Scientist: What part of the target does this binder cover?

Colleague: It covers a largely helical surface of the DNA translocase FtsK from Pseudomonadota, where charged and polar side chains mix with a tyrosine and neighbouring loops. Every structure and binding effect here is computed, not measured.

Scientist: The target sequence is: MAGELCIAWVKGWKEWHEQQAAAGDEDPLYAQVEAFVIEQQKVTISSVQRQFKIGYNRAARLVELLETKGVVSAMDSEGGRTVLRPRGTEGEKS

The starting binder, an antibody Fv, is: VH: QVQLVQSGAEVKKPGASVKVSCKAFGYTFTYAYSHWVRQAPGQGLEWVGWINNYNGKTNYAQKFQGRVTMTRDTSISTAYMELSRLRSDDTAVYYCARQYIYDSNLDIWGQGTMVTVSS VL: DIQMTQSPSSVSASVGDRVTIACRASESIDEFLNWYQQRPGKAPQLLIYAADTLASGVPSRFSGSGSGTDFTLTINSLQPEDFATYYCQQDYTPSFTFGGGTKLEIK

How do we tell the residues apart?

Colleague: Binder residues carry HC or LC, for heavy or light chain, and the rest are the target's. Numbering is sequential along each chain.

Scientist: The first mutant has arginine in place of LC Phe32, which rests against Gln49, Lys53 and Ile54. What happens?

Colleague: It comes out ahead in the prediction and becomes the best design so far. Arginine keeps the Ile54 contact and hydrogen-bonds to the Lys53 backbone. This loop probably suits a long hydrogen-bond donor, though HC contacts also change.

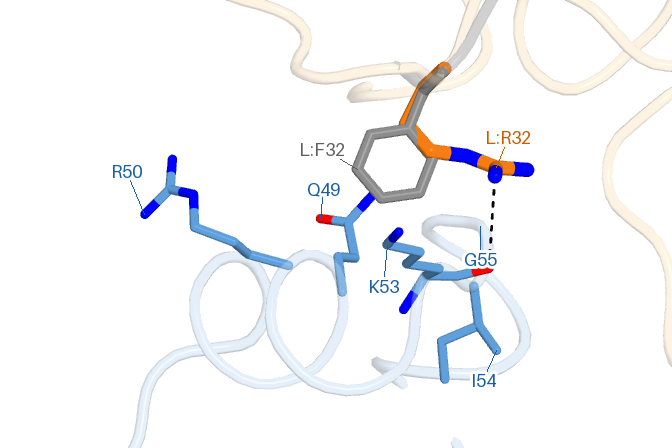
Arginine (orange) in place of LC Phe32 (gray), with target Gln49, Lys53 and Ile54 in blue. Throughout, dashed lines are the polar contacts of just the one model drawn; the description keeps to bonds found in a majority of the models.

Scientist: HC Ile101 touches Ala21, Ala22 and Arg61, and its backbone bonds to Arg61. What about leucine in its place?

Colleague: That is a large predicted loss, with no reliable placement of the binder. Isoleucine's branching near the backbone may matter, but there are no contacts to judge from.

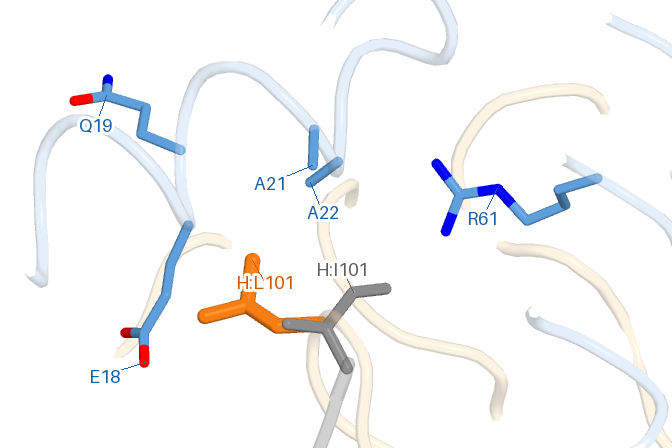
Leucine in place of HC Ile101, with Ala21, Ala22 and Arg61.

Scientist: And phenylalanine in place of LC Asp91, which only grazes Gln49, Gly55 and Tyr56?

Colleague: It is predicted to be very harmful, and the binding position is uncertain. The ring may lack room.

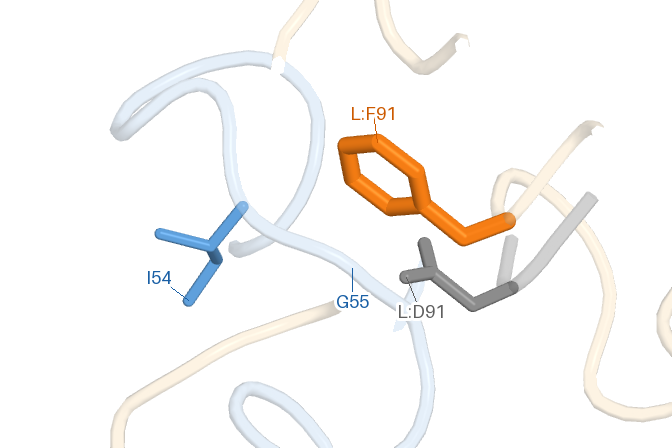
Phenylalanine in place of LC Asp91, with Ile54 and Gly55.

Scientist: What about leucine in place of HC Tyr54, which lies against Ala22 and Ala23, plus serine in place of LC Thr93, which brushes Tyr56?

Colleague: The pair is predicted to be harmless, but is not kept. Leucine finds no lasting contact, and serine still brushes Tyr56. The binder shifts, losing contacts with Glu15 and Glu18 and gaining others with Asn57, Arg61 and Glu64, which may compensate.

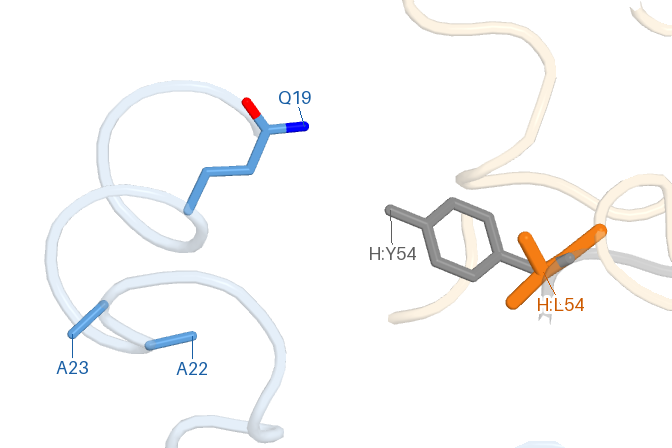
Leucine in place of HC Tyr54, with Gln19, Ala22 and Ala23.

Scientist: How does arginine fare in place of LC Glu31, which leans on Lys53?

Colleague: It comes out far behind in the prediction. The contact disappears, plausibly because a positive charge now faces the positive lysine.

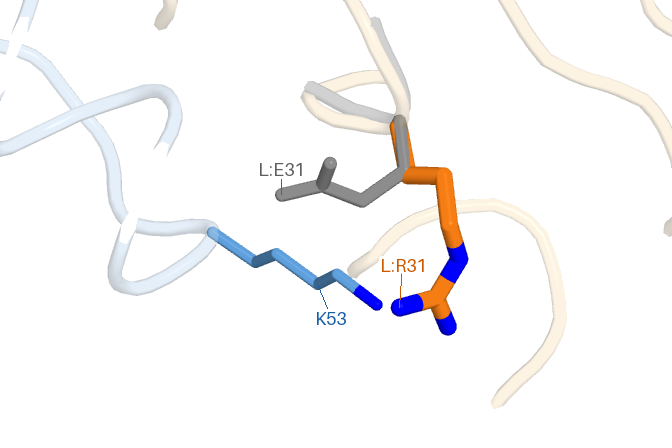
Arginine in place of LC Glu31, with Lys53.

Scientist: LC Arg32 holds the Lys53 backbone and touches Ile54. What does lysine do in its place?

Colleague: It gives a large predicted loss. Lysine only skims Gln49, Lys53 and Ile54, and LC Glu31 loses Lys53 too. Positive charge alone seems insufficient; arginine's reach and broad hydrogen-bonding tip probably count.

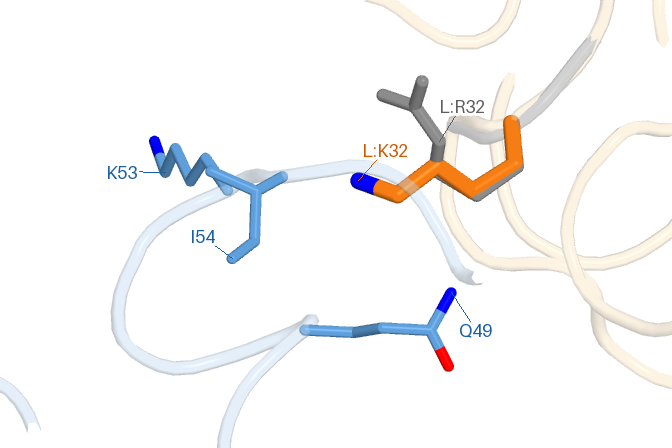
Lysine in place of LC Arg32, with Gln49, Lys53 and Ile54.

Scientist: What about alanine in place of LC Asp91, with its faint contacts to Gln49, Gly55 and Tyr56?

Colleague: That is predicted to be very harmful, leaving no dependable binding arrangement. Bulk alone cannot explain both replacements. Aspartate may support its own loop's shape, though its target contacts don't tell us.

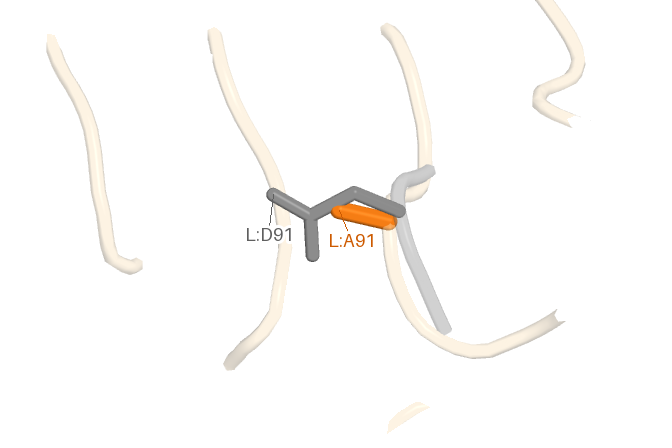
Alanine in place of LC Asp91, overlaid on the earlier pose, with no target residue near enough to draw.

Scientist: And aspartate in place of LC Tyr92, which lies on Gln49 and bonds to it through the backbone?

Colleague: A predicted gain, and it is carried forward. Aspartate keeps the backbone bond, adds a side-chain hydrogen bond to Gln49 and forms a salt bridge with Arg50. An acid seems to match this polar, positive stretch of helix better than a ring.

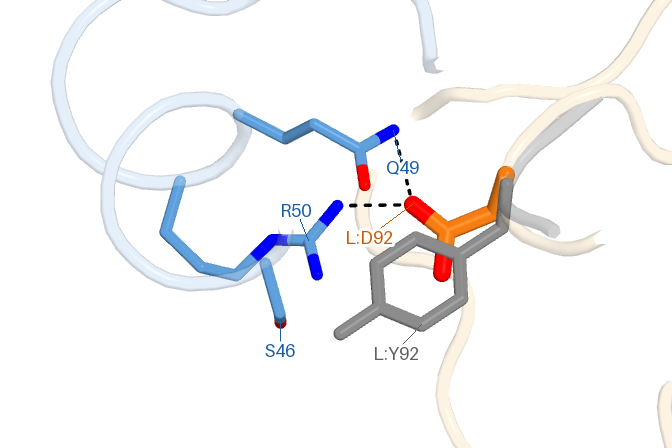
Aspartate in place of LC Tyr92, with Ser46, Gln49 and Arg50.

Scientist: Then valine in place of LC Asp92, now paired with Gln49 and Arg50?

Colleague: In the prediction it falls far behind the best design so far. Only the backbone bond survives. Valine's side chain can form neither hydrogen bond nor salt bridge, which likely explains the drop.

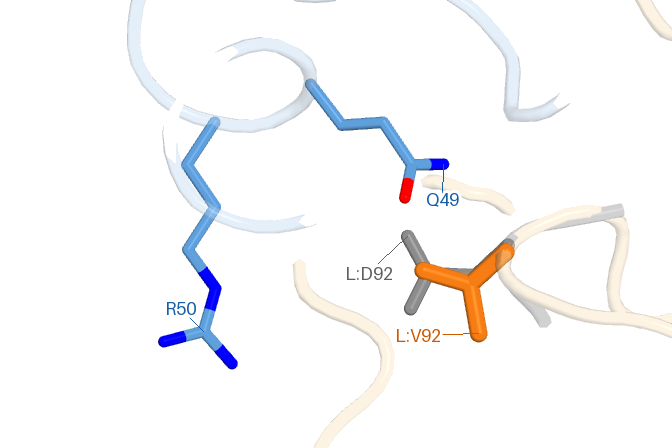
Valine in place of LC Asp92, with Gln49 and Arg50.

Scientist: Another mutant has arginine in place of HC Tyr31 and tyrosine in place of HC Asn52. The old tyrosine bonds to the Glu15 backbone and touches Glu18, Gln19 and Ala22, while the asparagine has no stable target partner. How does it fare?

Colleague: The pair is predicted to be helpful, and both edits join the best design so far. HC Arg31 makes no consistent contact, while HC Tyr52 settles against Arg61. Elsewhere, contacts with Glu18 and Ala21 go and one with Asp27 appears. A ring against Arg61 may outweigh the losses, but neither edit can be credited alone.

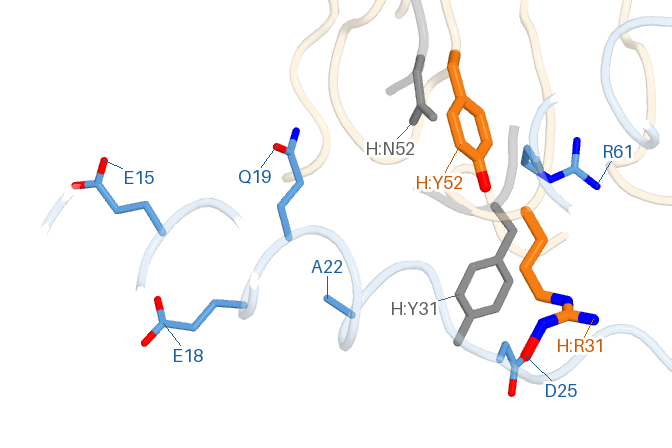
Arginine in place of HC Tyr31 and tyrosine in place of HC Asn52, with Glu15, Glu18, Ala22 and Arg61.

Scientist: What about isoleucine in place of HC Tyr102, which spans Asp27, Pro28 and Arg58?

Colleague: It comes out behind in the prediction. Isoleucine still touches Arg58 and keeps the backbone bond to it, but loses Asp27 and Pro28. The longer ring is probably needed to bridge loop and helix.

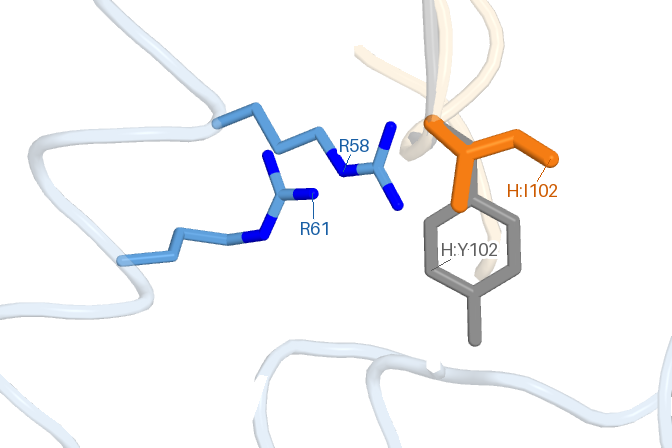
Isoleucine in place of HC Tyr102, with Arg58 and Arg61.

Scientist: HC Tyr33 sits against Asn57 and Arg61 and hydrogen-bonds to the latter. What if serine takes its place?

Colleague: The predicted loss is large. Serine hardly reaches either residue, suggesting that a hydroxyl is of little use without the ring that carries it there.

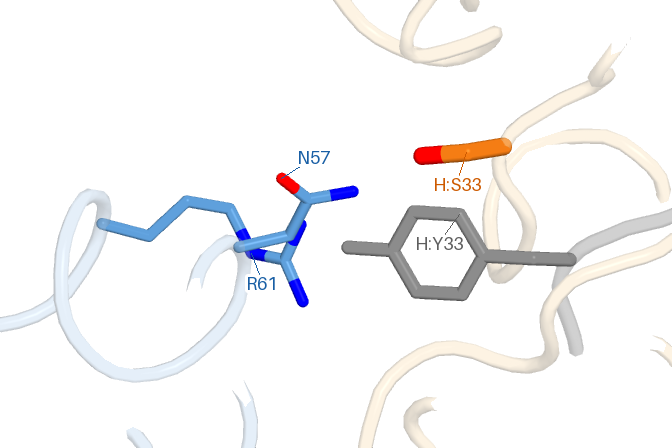
Serine in place of HC Tyr33, with Asn57 and Arg61.

Scientist: And histidine in place of LC Pro94, which rests on Tyr56?

Colleague: That is predicted to be very harmful. Histidine still meets Tyr56, but LC Phe96 loses that contact and LC Asp92 loses its salt bridge to Arg50. The edit may disturb the surrounding loop.

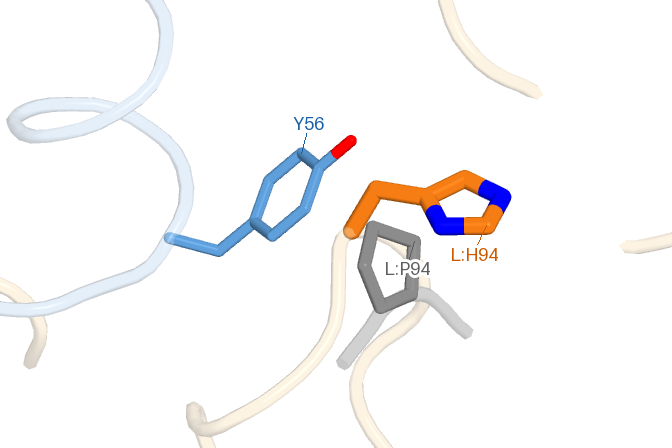
Histidine in place of LC Pro94, with Tyr56.

Scientist: Back beside Asn57 and Arg61, what does glutamine do in place of HC Tyr33?

Colleague: It brings a predicted loss, though a smaller one than serine. Glutamine hydrogen-bonds to both and lies against Asn57, but no longer presses on Arg61. Polar reach apparently replaces only part of what the ring supplies.

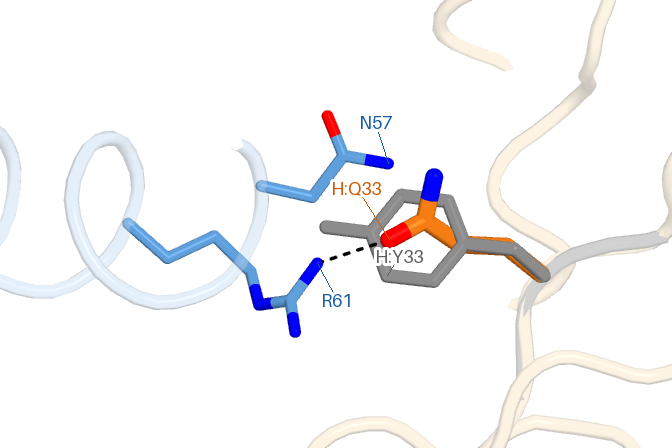
Glutamine in place of HC Tyr33, with Asn57 and Arg61.

Scientist: What about methionine in place of LC Pro94, against Tyr56?

Colleague: It comes out about level in the prediction, so proline stays. Methionine touches Tyr56, and although LC Phe96 again loses that contact, the LC Asp92 salt bridge survives. A flexible chain may fit where histidine's ring is disruptive.

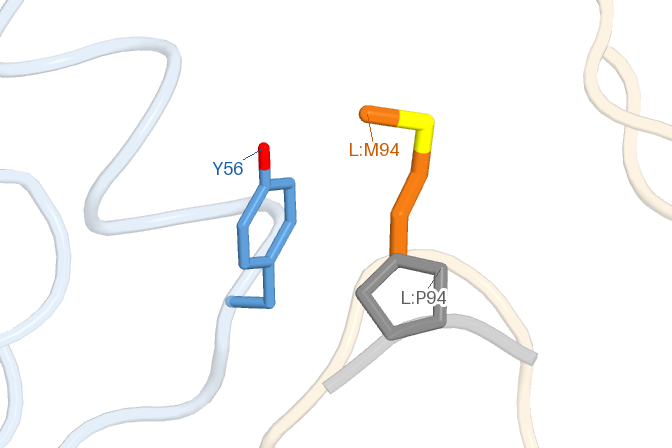
Methionine in place of LC Pro94, with Tyr56.

Scientist: LC Asp91 still only grazes Gln49, Gly55 and Tyr56. How does phenylalanine do in its place on the present design?

Colleague: Again it is far behind in the prediction. This time it touches Gly55 and makes a backbone-to-backbone bond with Tyr56, but LC Asp30 stops leaning on Arg50, LC Arg32 leaves Ile54, and LC Asp92 loses a hydrogen bond to Gln49. Taken with alanine, this suggests aspartate helps position its neighbours.

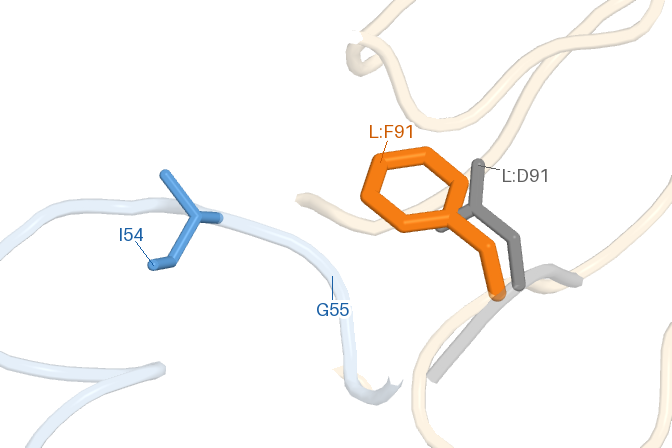
Phenylalanine in place of LC Asp91, with Ile54 and Gly55.

Scientist: HC Tyr54 touches Ala22 and bonds to its backbone, and HC Ile101 lies against Arg61. What about arginine in place of the first and tyrosine in place of the second?

Colleague: Together they are predicted to be harmful. HC Arg54 has no settled contact, and HC Tyr101 keeps only the backbone bond to Arg61. Lost packing at either site could be responsible.

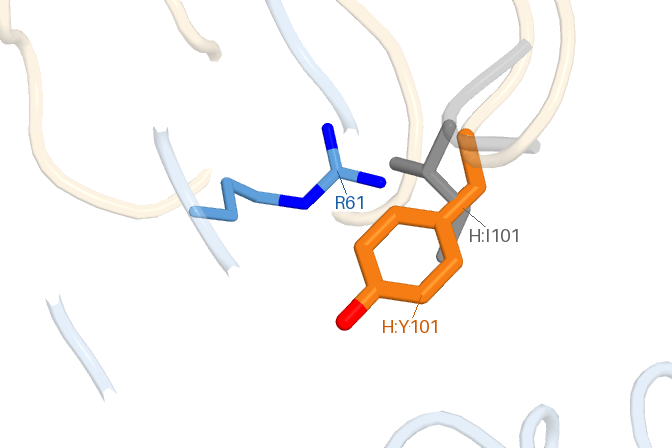
Tyrosine in place of HC Ile101, with Arg61.

Scientist: And alanine in place of HC Ser104, which just brushes Gly55?

Colleague: The prediction is essentially unchanged, and the edit is not kept. Alanine brushes Gly55 too, although HC Ile101 stops resting on Arg61. The hydroxyl seems dispensable.

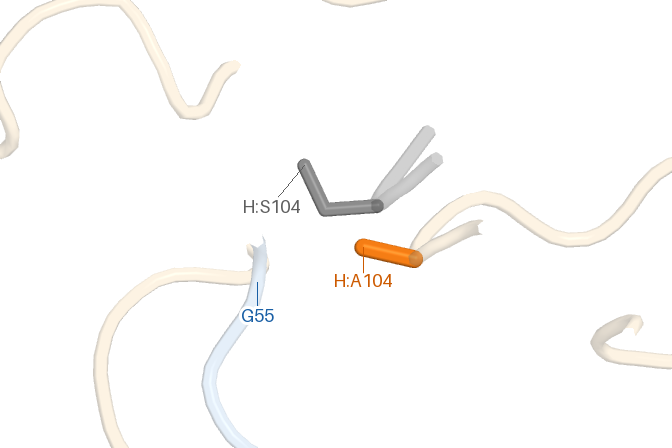
Alanine in place of HC Ser104, with Gly55.

Scientist: Which design is best overall?

Colleague: The one carrying LC Arg32, LC Asp92, HC Arg31 and HC Tyr52. It comes out far ahead of the start in the prediction, with a confidently modelled interface. Its sequence is: VH: QVQLVQSGAEVKKPGASVKVSCKAFGYTFTRAYSHWVRQAPGQGLEWVGWIYNYNGKTNYAQKFQGRVTMTRDTSISTAYMELSRLRSDDTAVYYCARQYIYDSNLDIWGQGTMVTVSS VL: DIQMTQSPSSVSASVGDRVTIACRASESIDERLNWYQQRPGKAPQLLIYAADTLASGVPSRFSGSGSGTDFTLTINSLQPEDFATYYCQQDDTPSFTFGGGTKLEIK

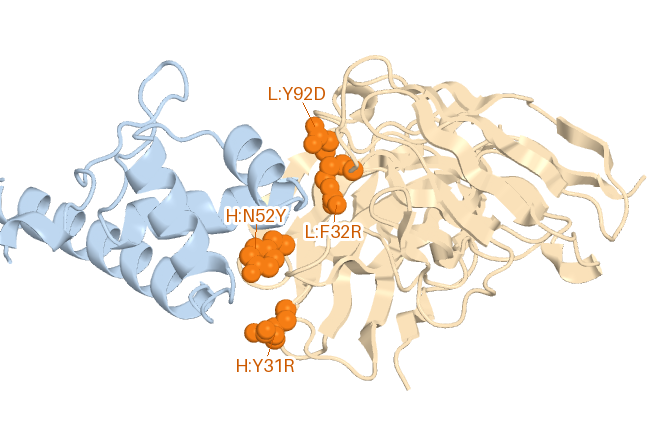
The whole final complex, with the target pale blue, the binder pale orange and side chains that differ from the start as orange spheres.

Scientist: So what does this target want from a binder?

Colleague: On the light chain, the predictions favor acids facing positive residues: LC Asp92 and LC Asp30 at Arg50, and LC Glu31 at Lys53. They favor LC Arg32 for reaching the Lys53 backbone, and proline or methionine at LC position 94 against Tyr56.

On the heavy chain, they favor aromatic rings along the helix bearing Asn57, Arg58 and Arg61, most clearly HC Tyr33 and HC Tyr102, with HC Ile101 beside them. HC Tyr52 fits that pattern, though its support comes from a paired edit.

They disfavor trading HC Tyr33 or HC Tyr102 for smaller side chains, arginine at LC position 31, valine at LC position 92 and histidine at LC position 94. They also warn against seemingly mild edits, such as lysine in place of LC Arg32 or leucine in place of HC Ile101, and against replacing LC Asp91, however little it touches the target.